Designing a minibinder for an ArsR family regulatory protein

The target is a bacterial regulatory protein of the ArsR family, from Pseudomonadota.

Target sequence: MISAYRSDIPPEWLHLSHVFAALGDEERQRILLLFEPGAPLNASDIARASTLSRTTVSHHLKLLCDAGILERSRHGREIHFRLCAAALIGHLKSVIDYLEDHR

Starting binder sequence: SESEKQDLRDIFSFFDAAFEVQKKSLSPAEIYFELAKELKKLGKKAKNEELKSIFYSAADRLFEIGKRYEEENS

Folding the sequences together gives this model.
Amino acid sequence: MISAYRSDIPPEWLHLSHVFAALGDEERQRILLLFEPGAPLNASDIARASTLSRTTVSHHLKLLCDAGILERSRHGREIHFRLCAAALIGHLKSVIDYLEDHR
Amino acid sequence: SESEKQDLRDIFSFFDAAFEVQKKSLSPAEIYFELAKELKKLGKKAKNEELKSIFYSAADRLFEIGKRYEEENS
Repeated sequence: MISAYRSDIPPEWLHLSHVFAALGDEERQRILLLFEPGAPLNASDIARASTLSRTTVSHHLKLLCDAGILERSRHGREIHFRLCAAALIGHLKSVIDYLEDHR
Repeated sequence: SESEKQDLRDIFSFFDAAFEVQKKSLSPAEIYFELAKELKKLGKKAKNEELKSIFYSAADRLFEIGKRYEEENS
């Protein structure tokens, strides 16, 4: 009984930890709020609009891309980032569906 | 747009709540009840109809899951 009881996060949440980690950071949320529809930003744009170093911004952008929240594209020698709101809604639905399907 | 940014803030609020619940030492039933409560609040506030539907539907489903855990443990 005691050894079988777990008071921590349900196991199904562990599969989505990378999405939670990416979105559960206040600075990354502030970065995401800089985006406007159809208006990509590069790391320099974001660093100028924030209090963060270029290196810190690049780290956050990598995490957001790895989580599928930002879309990355190359335009010449620059890398541009674009927020896909539909992908974020898809992640929300996936988390909820996963929680409902714990059989 | 400002409405799109509000939609993002609503989504962030769910993930923030889920992250905070993750840090607590809660029973399975309590986790589902807390998340259902937050989802209901978000459904009430949301102006985006797709998000509103998602939040309310999820709140109902998670609440029912919480009740199953509670009944099995009582």

All structures and binding effects described here are predicted rather than measured.

Round 1. Problem: The starting binder is our incumbent, the best design so far. Its first helix sets E4 against target P37 and F12 against target Q29, L32 and L33. Say we engineer E4→K/F12→T. Is the prediction gain, loss or no real change in binding? Solution: Loss, with no reliable bound pose. Threonine may be too small and polar to replace the ring, but neither replacement is tested alone.

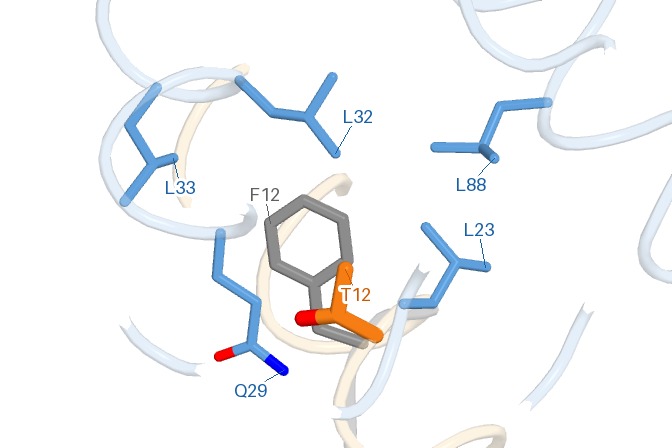
F12→T near target L23, Q29, L32 and L33, with the old side chain gray, the new one orange and target residues blue. Throughout, dashed lines are the polar contacts of just the one model drawn; the discussion ignores those that don't recur across predictions.

Round 2. Problem: Binder F15 sits among target V19, F20, L23, L92 and V95. Should F15→M be considered a predicted gain-of-binding variant? Solution: No, it loses, and its placement becomes uncertain. Flexible methionine probably fills this hydrophobic pocket less well than a rigid ring.

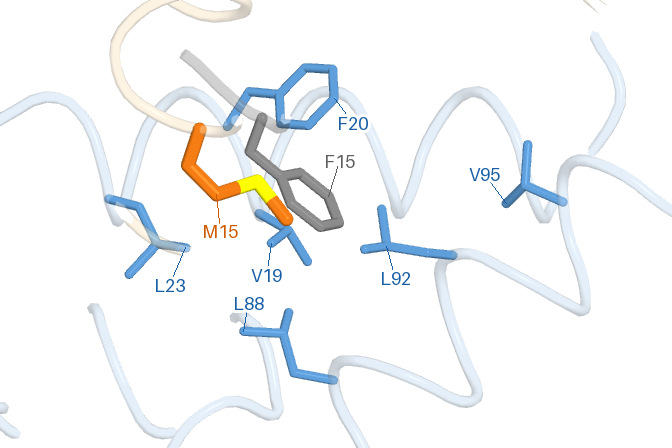
F15→M among target V19, F20, L23, L92 and V95.

Round 3. Problem: Binder K5 hydrogen-bonds to target L33's backbone and forms a salt bridge with target E36; binder loop residue L26 has no steady contact. Comment on whether K5→Y/L26→R favours or disfavours predicted binding. Solution: It disfavours binding, leaving no dependable pose. Tyrosine cannot form the salt bridge, though either replacement could be responsible.

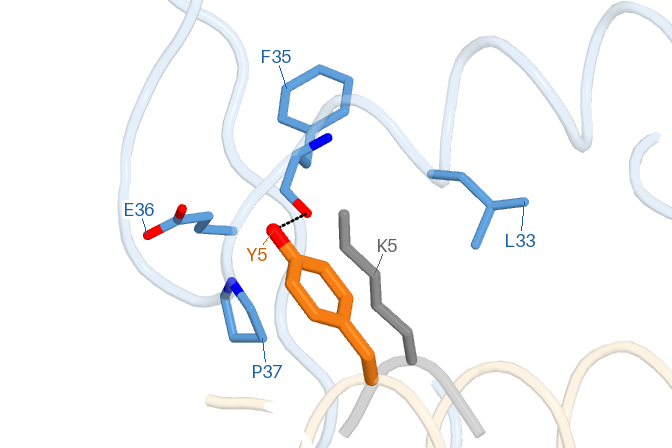
K5→Y near target L33, F35, E36 and P37.

Round 4. Problem: Say we make E4→H alone, where the binder meets target P37. Gain, loss or no real change in predicted binding? Solution: Gain, and H4 is carried forward. It keeps the P37 contact and hydrogen-bonds to target F35's backbone, although binder K5 loses both polar links. A ring probably suits proline better, and removing an acid near target E36 may help.

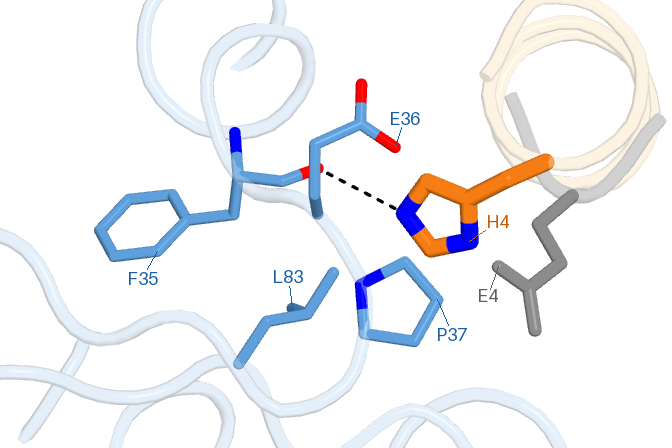
E4→H beside target F35, E36 and P37.

Round 5. Problem: R68, in the binder's third helix, has no steady target contact. Is R68→E expected to gain binding? Solution: Yes, by a large margin, and it joins the incumbent. E68 forms a salt bridge with target R103, plausibly turning repulsion into attraction. Elsewhere, binder E50 gains contact with target I89, while binder Q22 loses its packing on target W13.

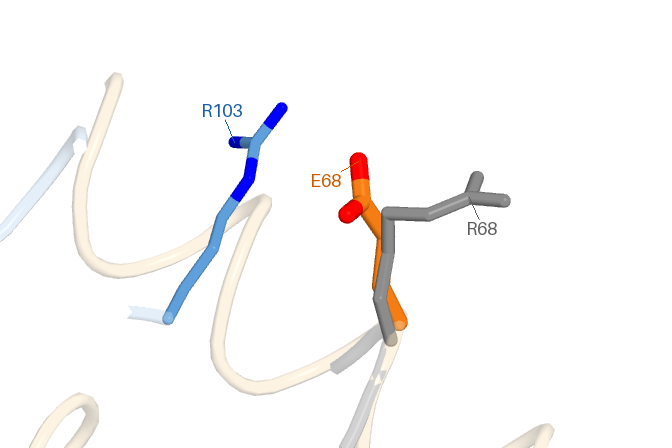
R68→E beside target R103.

Round 6. Problem: L42, in the binder's second helix, makes no lasting target contact. Does L42→N favour or disfavour modelled binding? Solution: It strongly disfavours it. N42 also lacks a partner, and binder E50 leaves target I89. Direct contacts explain little; leucine may support the binder's own fold.

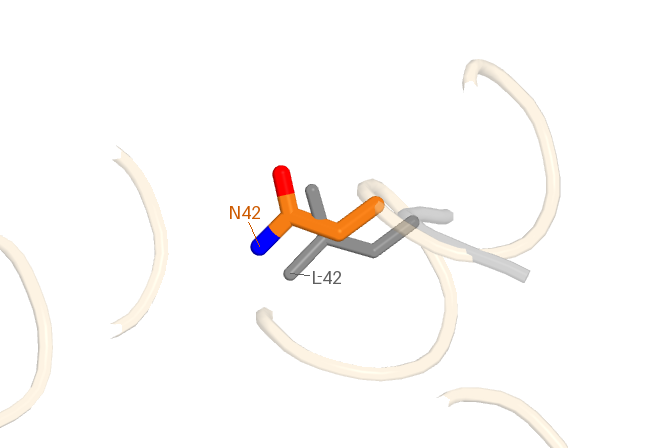
L42→N, with no target residue close enough to draw.

Round 7. Problem: Binder R9 only grazes target L33. Say we introduce R9→F. Is the forecast gain, loss or no real change? Solution: A large loss. F9 finds no steady partner. So small a contact change hardly explains this, though an exposed position may prefer a charged side chain.

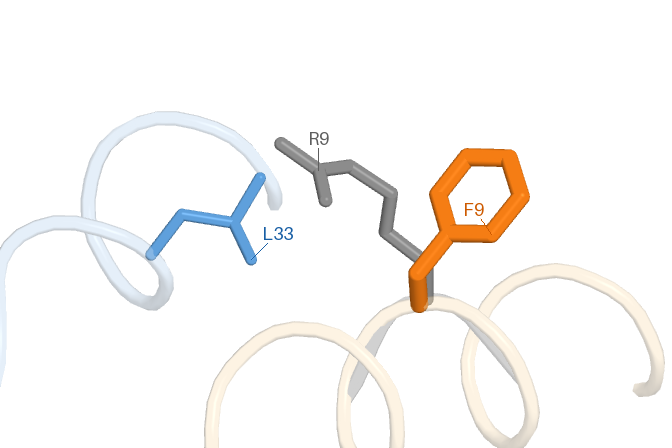
R9→F near target L33.

Round 8. Problem: Y69, in the binder's third helix, rests on target R103 and hydrogen-bonds to its backbone. Should Y69→F count as a predicted gain? Solution: No, it loses. F69 packs against target H102 instead. Without the hydroxyl it cannot make the hydrogen bond, the likely cost.

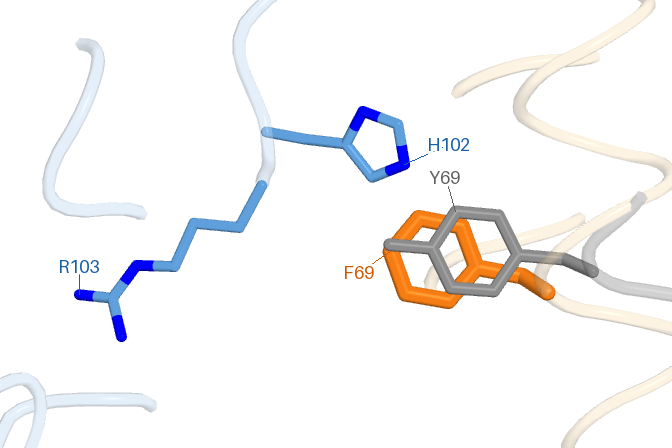
Y69→F beside target H102 and R103.

Round 9. Problem: Binder Q22 brushes target W13, and binder L51 lightly touches target I89 and L92. Comment on the expected effect of Q22→N/L51→F. Solution: It strongly disfavours binding, and no trustworthy pose emerges. The bulkier F51 might crowd the helices, but the shorter N22 could also be responsible.

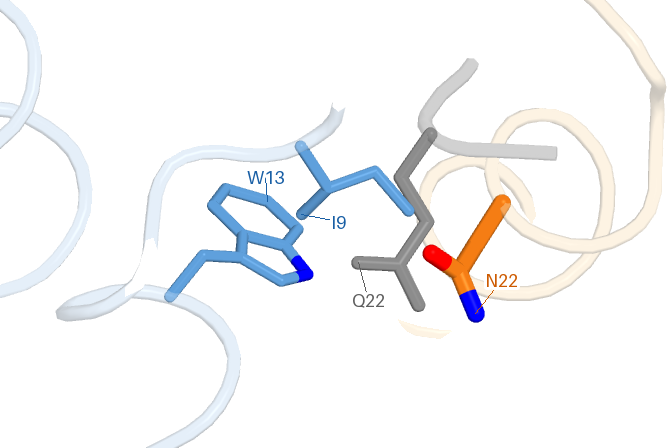
Q22→N near target I9 and W13.

Round 10. Problem: Say we make E68→V at the binder's salt bridge to target R103. Gain, loss or no real change in computed binding? Solution: Loss. V68 holds no steady contact. With glutamate beating both arginine and valine, the attraction itself seems to matter, beyond simply removing a positive charge.

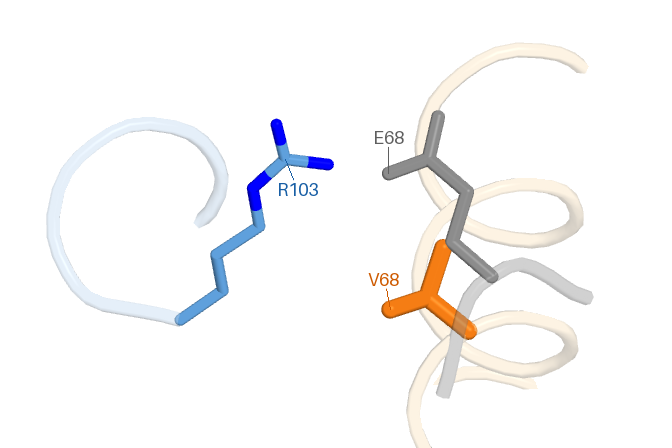
E68→V beside target R103.

Round 11. Problem: A58, in the binder's third helix, lies against target I96. Is A58→N a predicted gain-of-binding variant? Solution: No, it loses heavily. N58 still meets I96, and binder Q22 regains target W13, but binder F15, E50 and I54 lose target V95, I89 and L92, respectively. A larger, polar group probably disturbs the close hydrophobic fit.

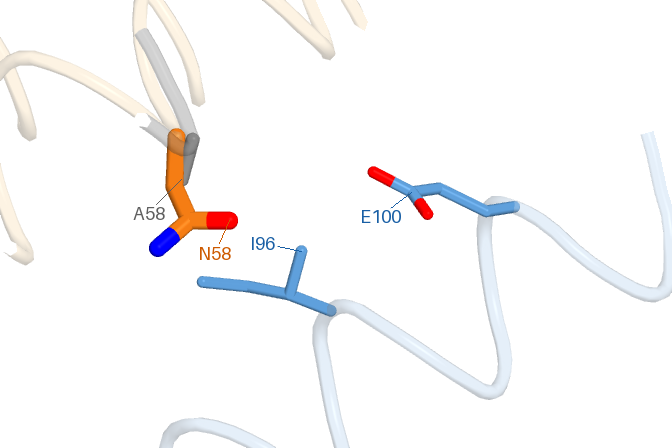
A58→N near target I96 and E100.

Round 12. Problem: Binder R61 packs against target E100 and forms a salt bridge with it. Does R61→K favour or disfavour predicted binding? Solution: It strongly disfavours it. Lysine keeps both interactions, but binder Y32 stops packing on target L99. Charge alone seems insufficient; arginine's reach and broad tip may help seat the helices.

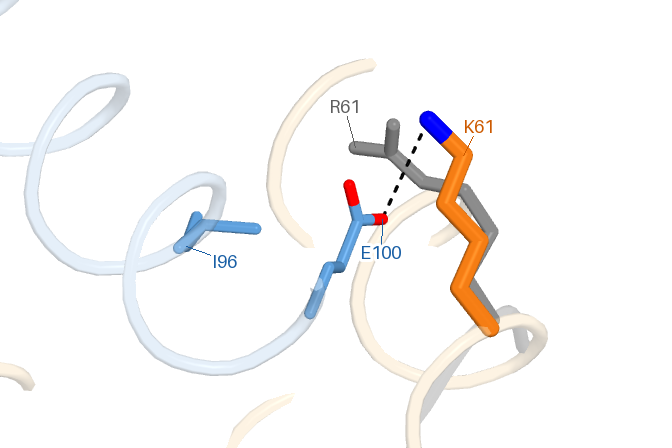
R61→K near target I96 and E100.

Round 13. Problem: S1, at the binder's loop-like start, hydrogen-bonds through its backbone to target E36. Say we engineer S1→Y. Which way does modelled binding go? Solution: A large loss, with no convincing pose. Tyrosine could make the same backbone bond, so the cause is unclear, though its bulk may interfere.

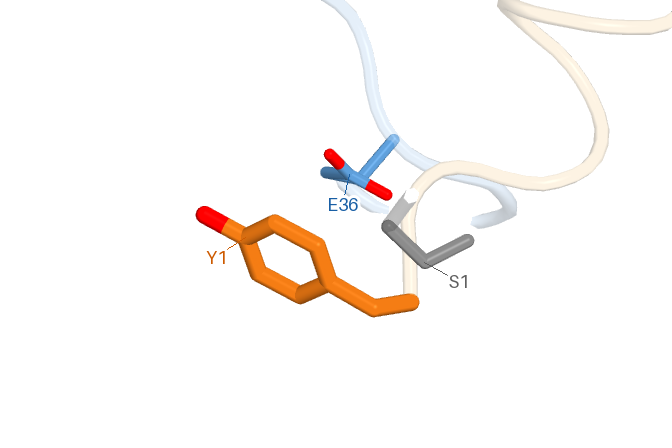
S1→Y near target E36, with the variant laid onto the earlier design's pose.

Round 14. Problem: Y32, in the binder's second helix, now packs on target L99 and R103 and hydrogen-bonds to L99's backbone. Should Y32→I be expected to gain binding? Solution: No, it loses greatly, and the complex cannot be placed reliably. Isoleucine lacks both the ring and the hydroxyl, and either may matter.

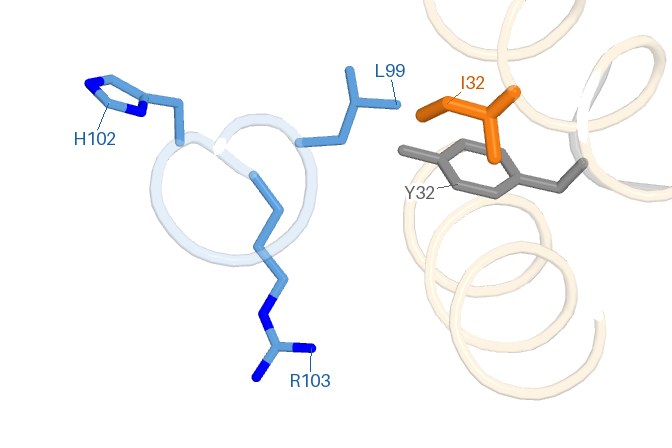
Y32→I near target L99, H102 and R103.

Round 15. Problem: Binder H4 touches target P37 and bonds to target F35's backbone. Comment on whether H4→F favours or disfavours predicted binding. Solution: It does neither, so H4 stays. F4 gives up the hydrogen bond but packs on target E36, P37, L83 and A85, while binder F14 gains target I96. Wider packing apparently offsets the missing bond.

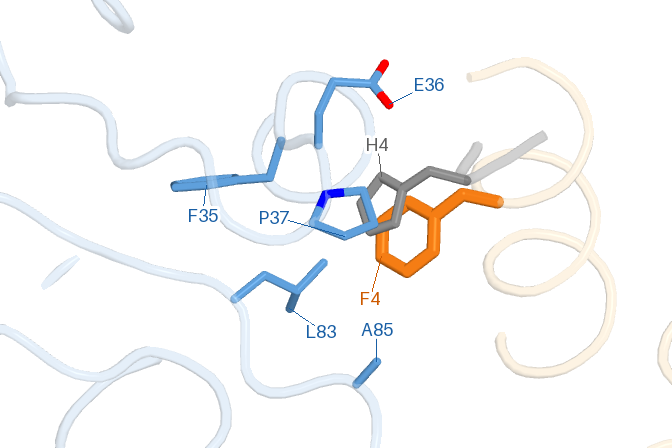
H4→F among target F35, E36, P37, L83 and A85.

Round 16. Problem: Say we make Y69→H, where the binder packs on target R103 and bonds to its backbone. Gain, loss or no real change in the prediction? Solution: Gain, and H69 enters the incumbent. It keeps the hydrogen bond without the packing. Together with round 8, this suggests polarity matters more than bulk here, though the contacts do not show why histidine beats tyrosine.

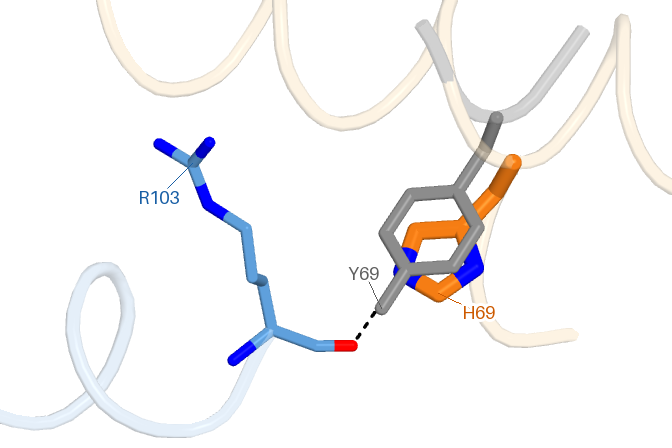
Y69→H beside target R103.

Round 17. Problem: In this incumbent, binder R61 forms salt bridges with both D97 and E100 of the target. Is R61→K a predicted gain here? Solution: No, it again loses heavily. Lysine holds only E100, and binder L35 loses target L99. Both attempts cost a contact with L99, supporting the idea that arginine helps position the binder.

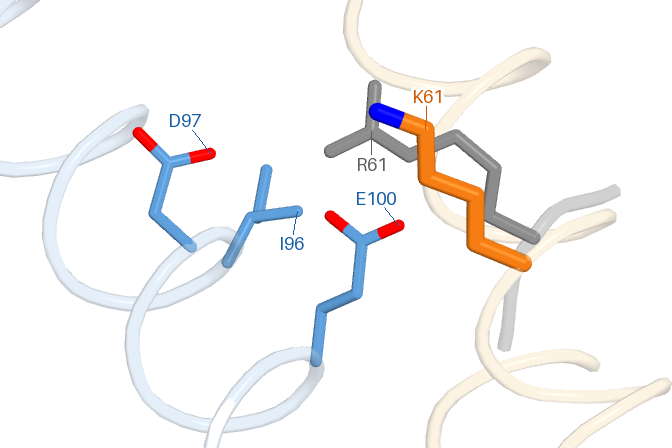
R61→K near target I96, D97 and E100.

Round 18. Problem: E20, in the binder's first helix, has no steady target partner. Does E20→D favour or disfavour computed binding? Solution: Neither, and E20 stays. Aspartate also makes no lasting contact, and keeping the charge probably leaves the surface much the same.

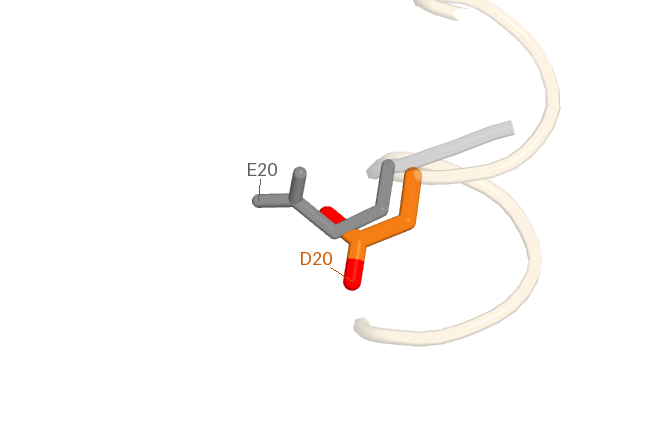
E20→D, with no target residue close enough to draw.

Round 19. Problem: Binder A18 touches target F20, while binder E72 has no steady contact. Say we engineer A18→V/E72→A. Gain, loss or no real change in predicted binding? Solution: Gain, and both are kept. V18 retains F20 and also reaches target V95, while A72 remains unengaged. Fuller hydrophobic packing is a plausible reason, but the two effects cannot be separated.

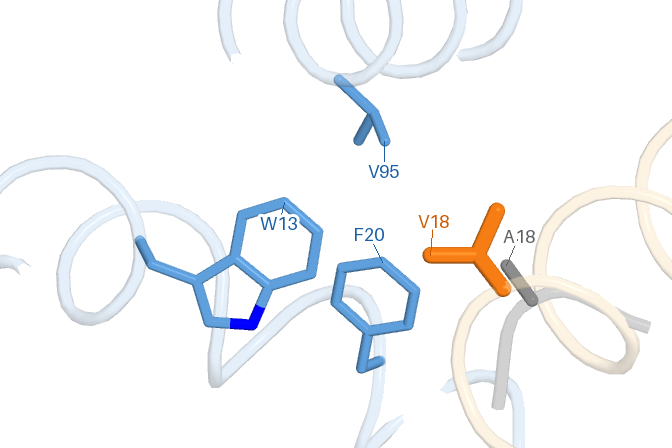
A18→V near target W13, F20 and V95.

The best design overall carries E4→H/A18→V/R68→E/Y69→H/E72→A. It has a confidently modelled interface and is predicted to bind far better than the start.

Final binder sequence: SESHKQDLRDIFSFFDAVFEVQKKSLSPAEIYFELAKELKKLGKKAKNEELKSIFYSAADRLFEIGKEHEEANS

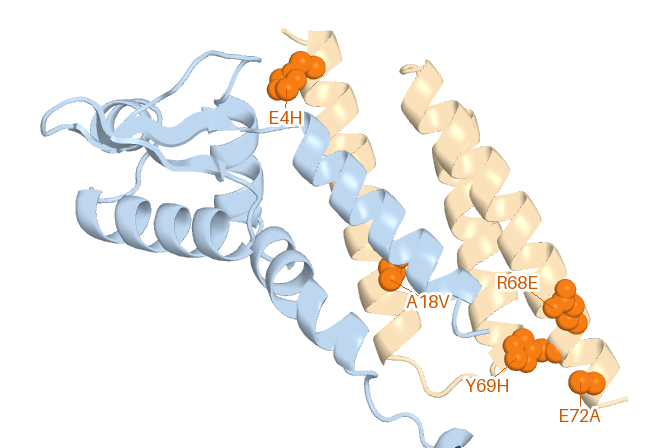
The final complex, with the target pale blue, the binder pale orange and side chains that differ from the start as orange spheres.

For this target, the predictions favour a hydrophobic centre with well-matched polar groups at its edges. The binder's first helix supplies L8, I11, F12, F14, F15, V18 and F19 to a surface that includes target F20, L23, L33, L92 and V95. Phenylalanine is preferred over methionine at binder position 15, while the cases for F12 and V18 rest on their contacts and on paired replacements. Binder position 4 suits a ring, histidine or phenylalanine, against target P37.

Along the target's C-terminal end, the predictions favour a small binder A58 against I96, binder R61 against E100, binder Y32 against L99 and an acidic binder E68 opposite R103. Binder position 69 does best with histidine, although its hydrogen bond is not among the final model's steady contacts.

The predictions argue against polar bulk at binder position 58, lysine at 61, isoleucine at 32, and losing the acid at 68 or the polar group at 69. They also favour keeping binder S1, R9 and L42, whose side chains show little or no target contact yet prove costly to replace.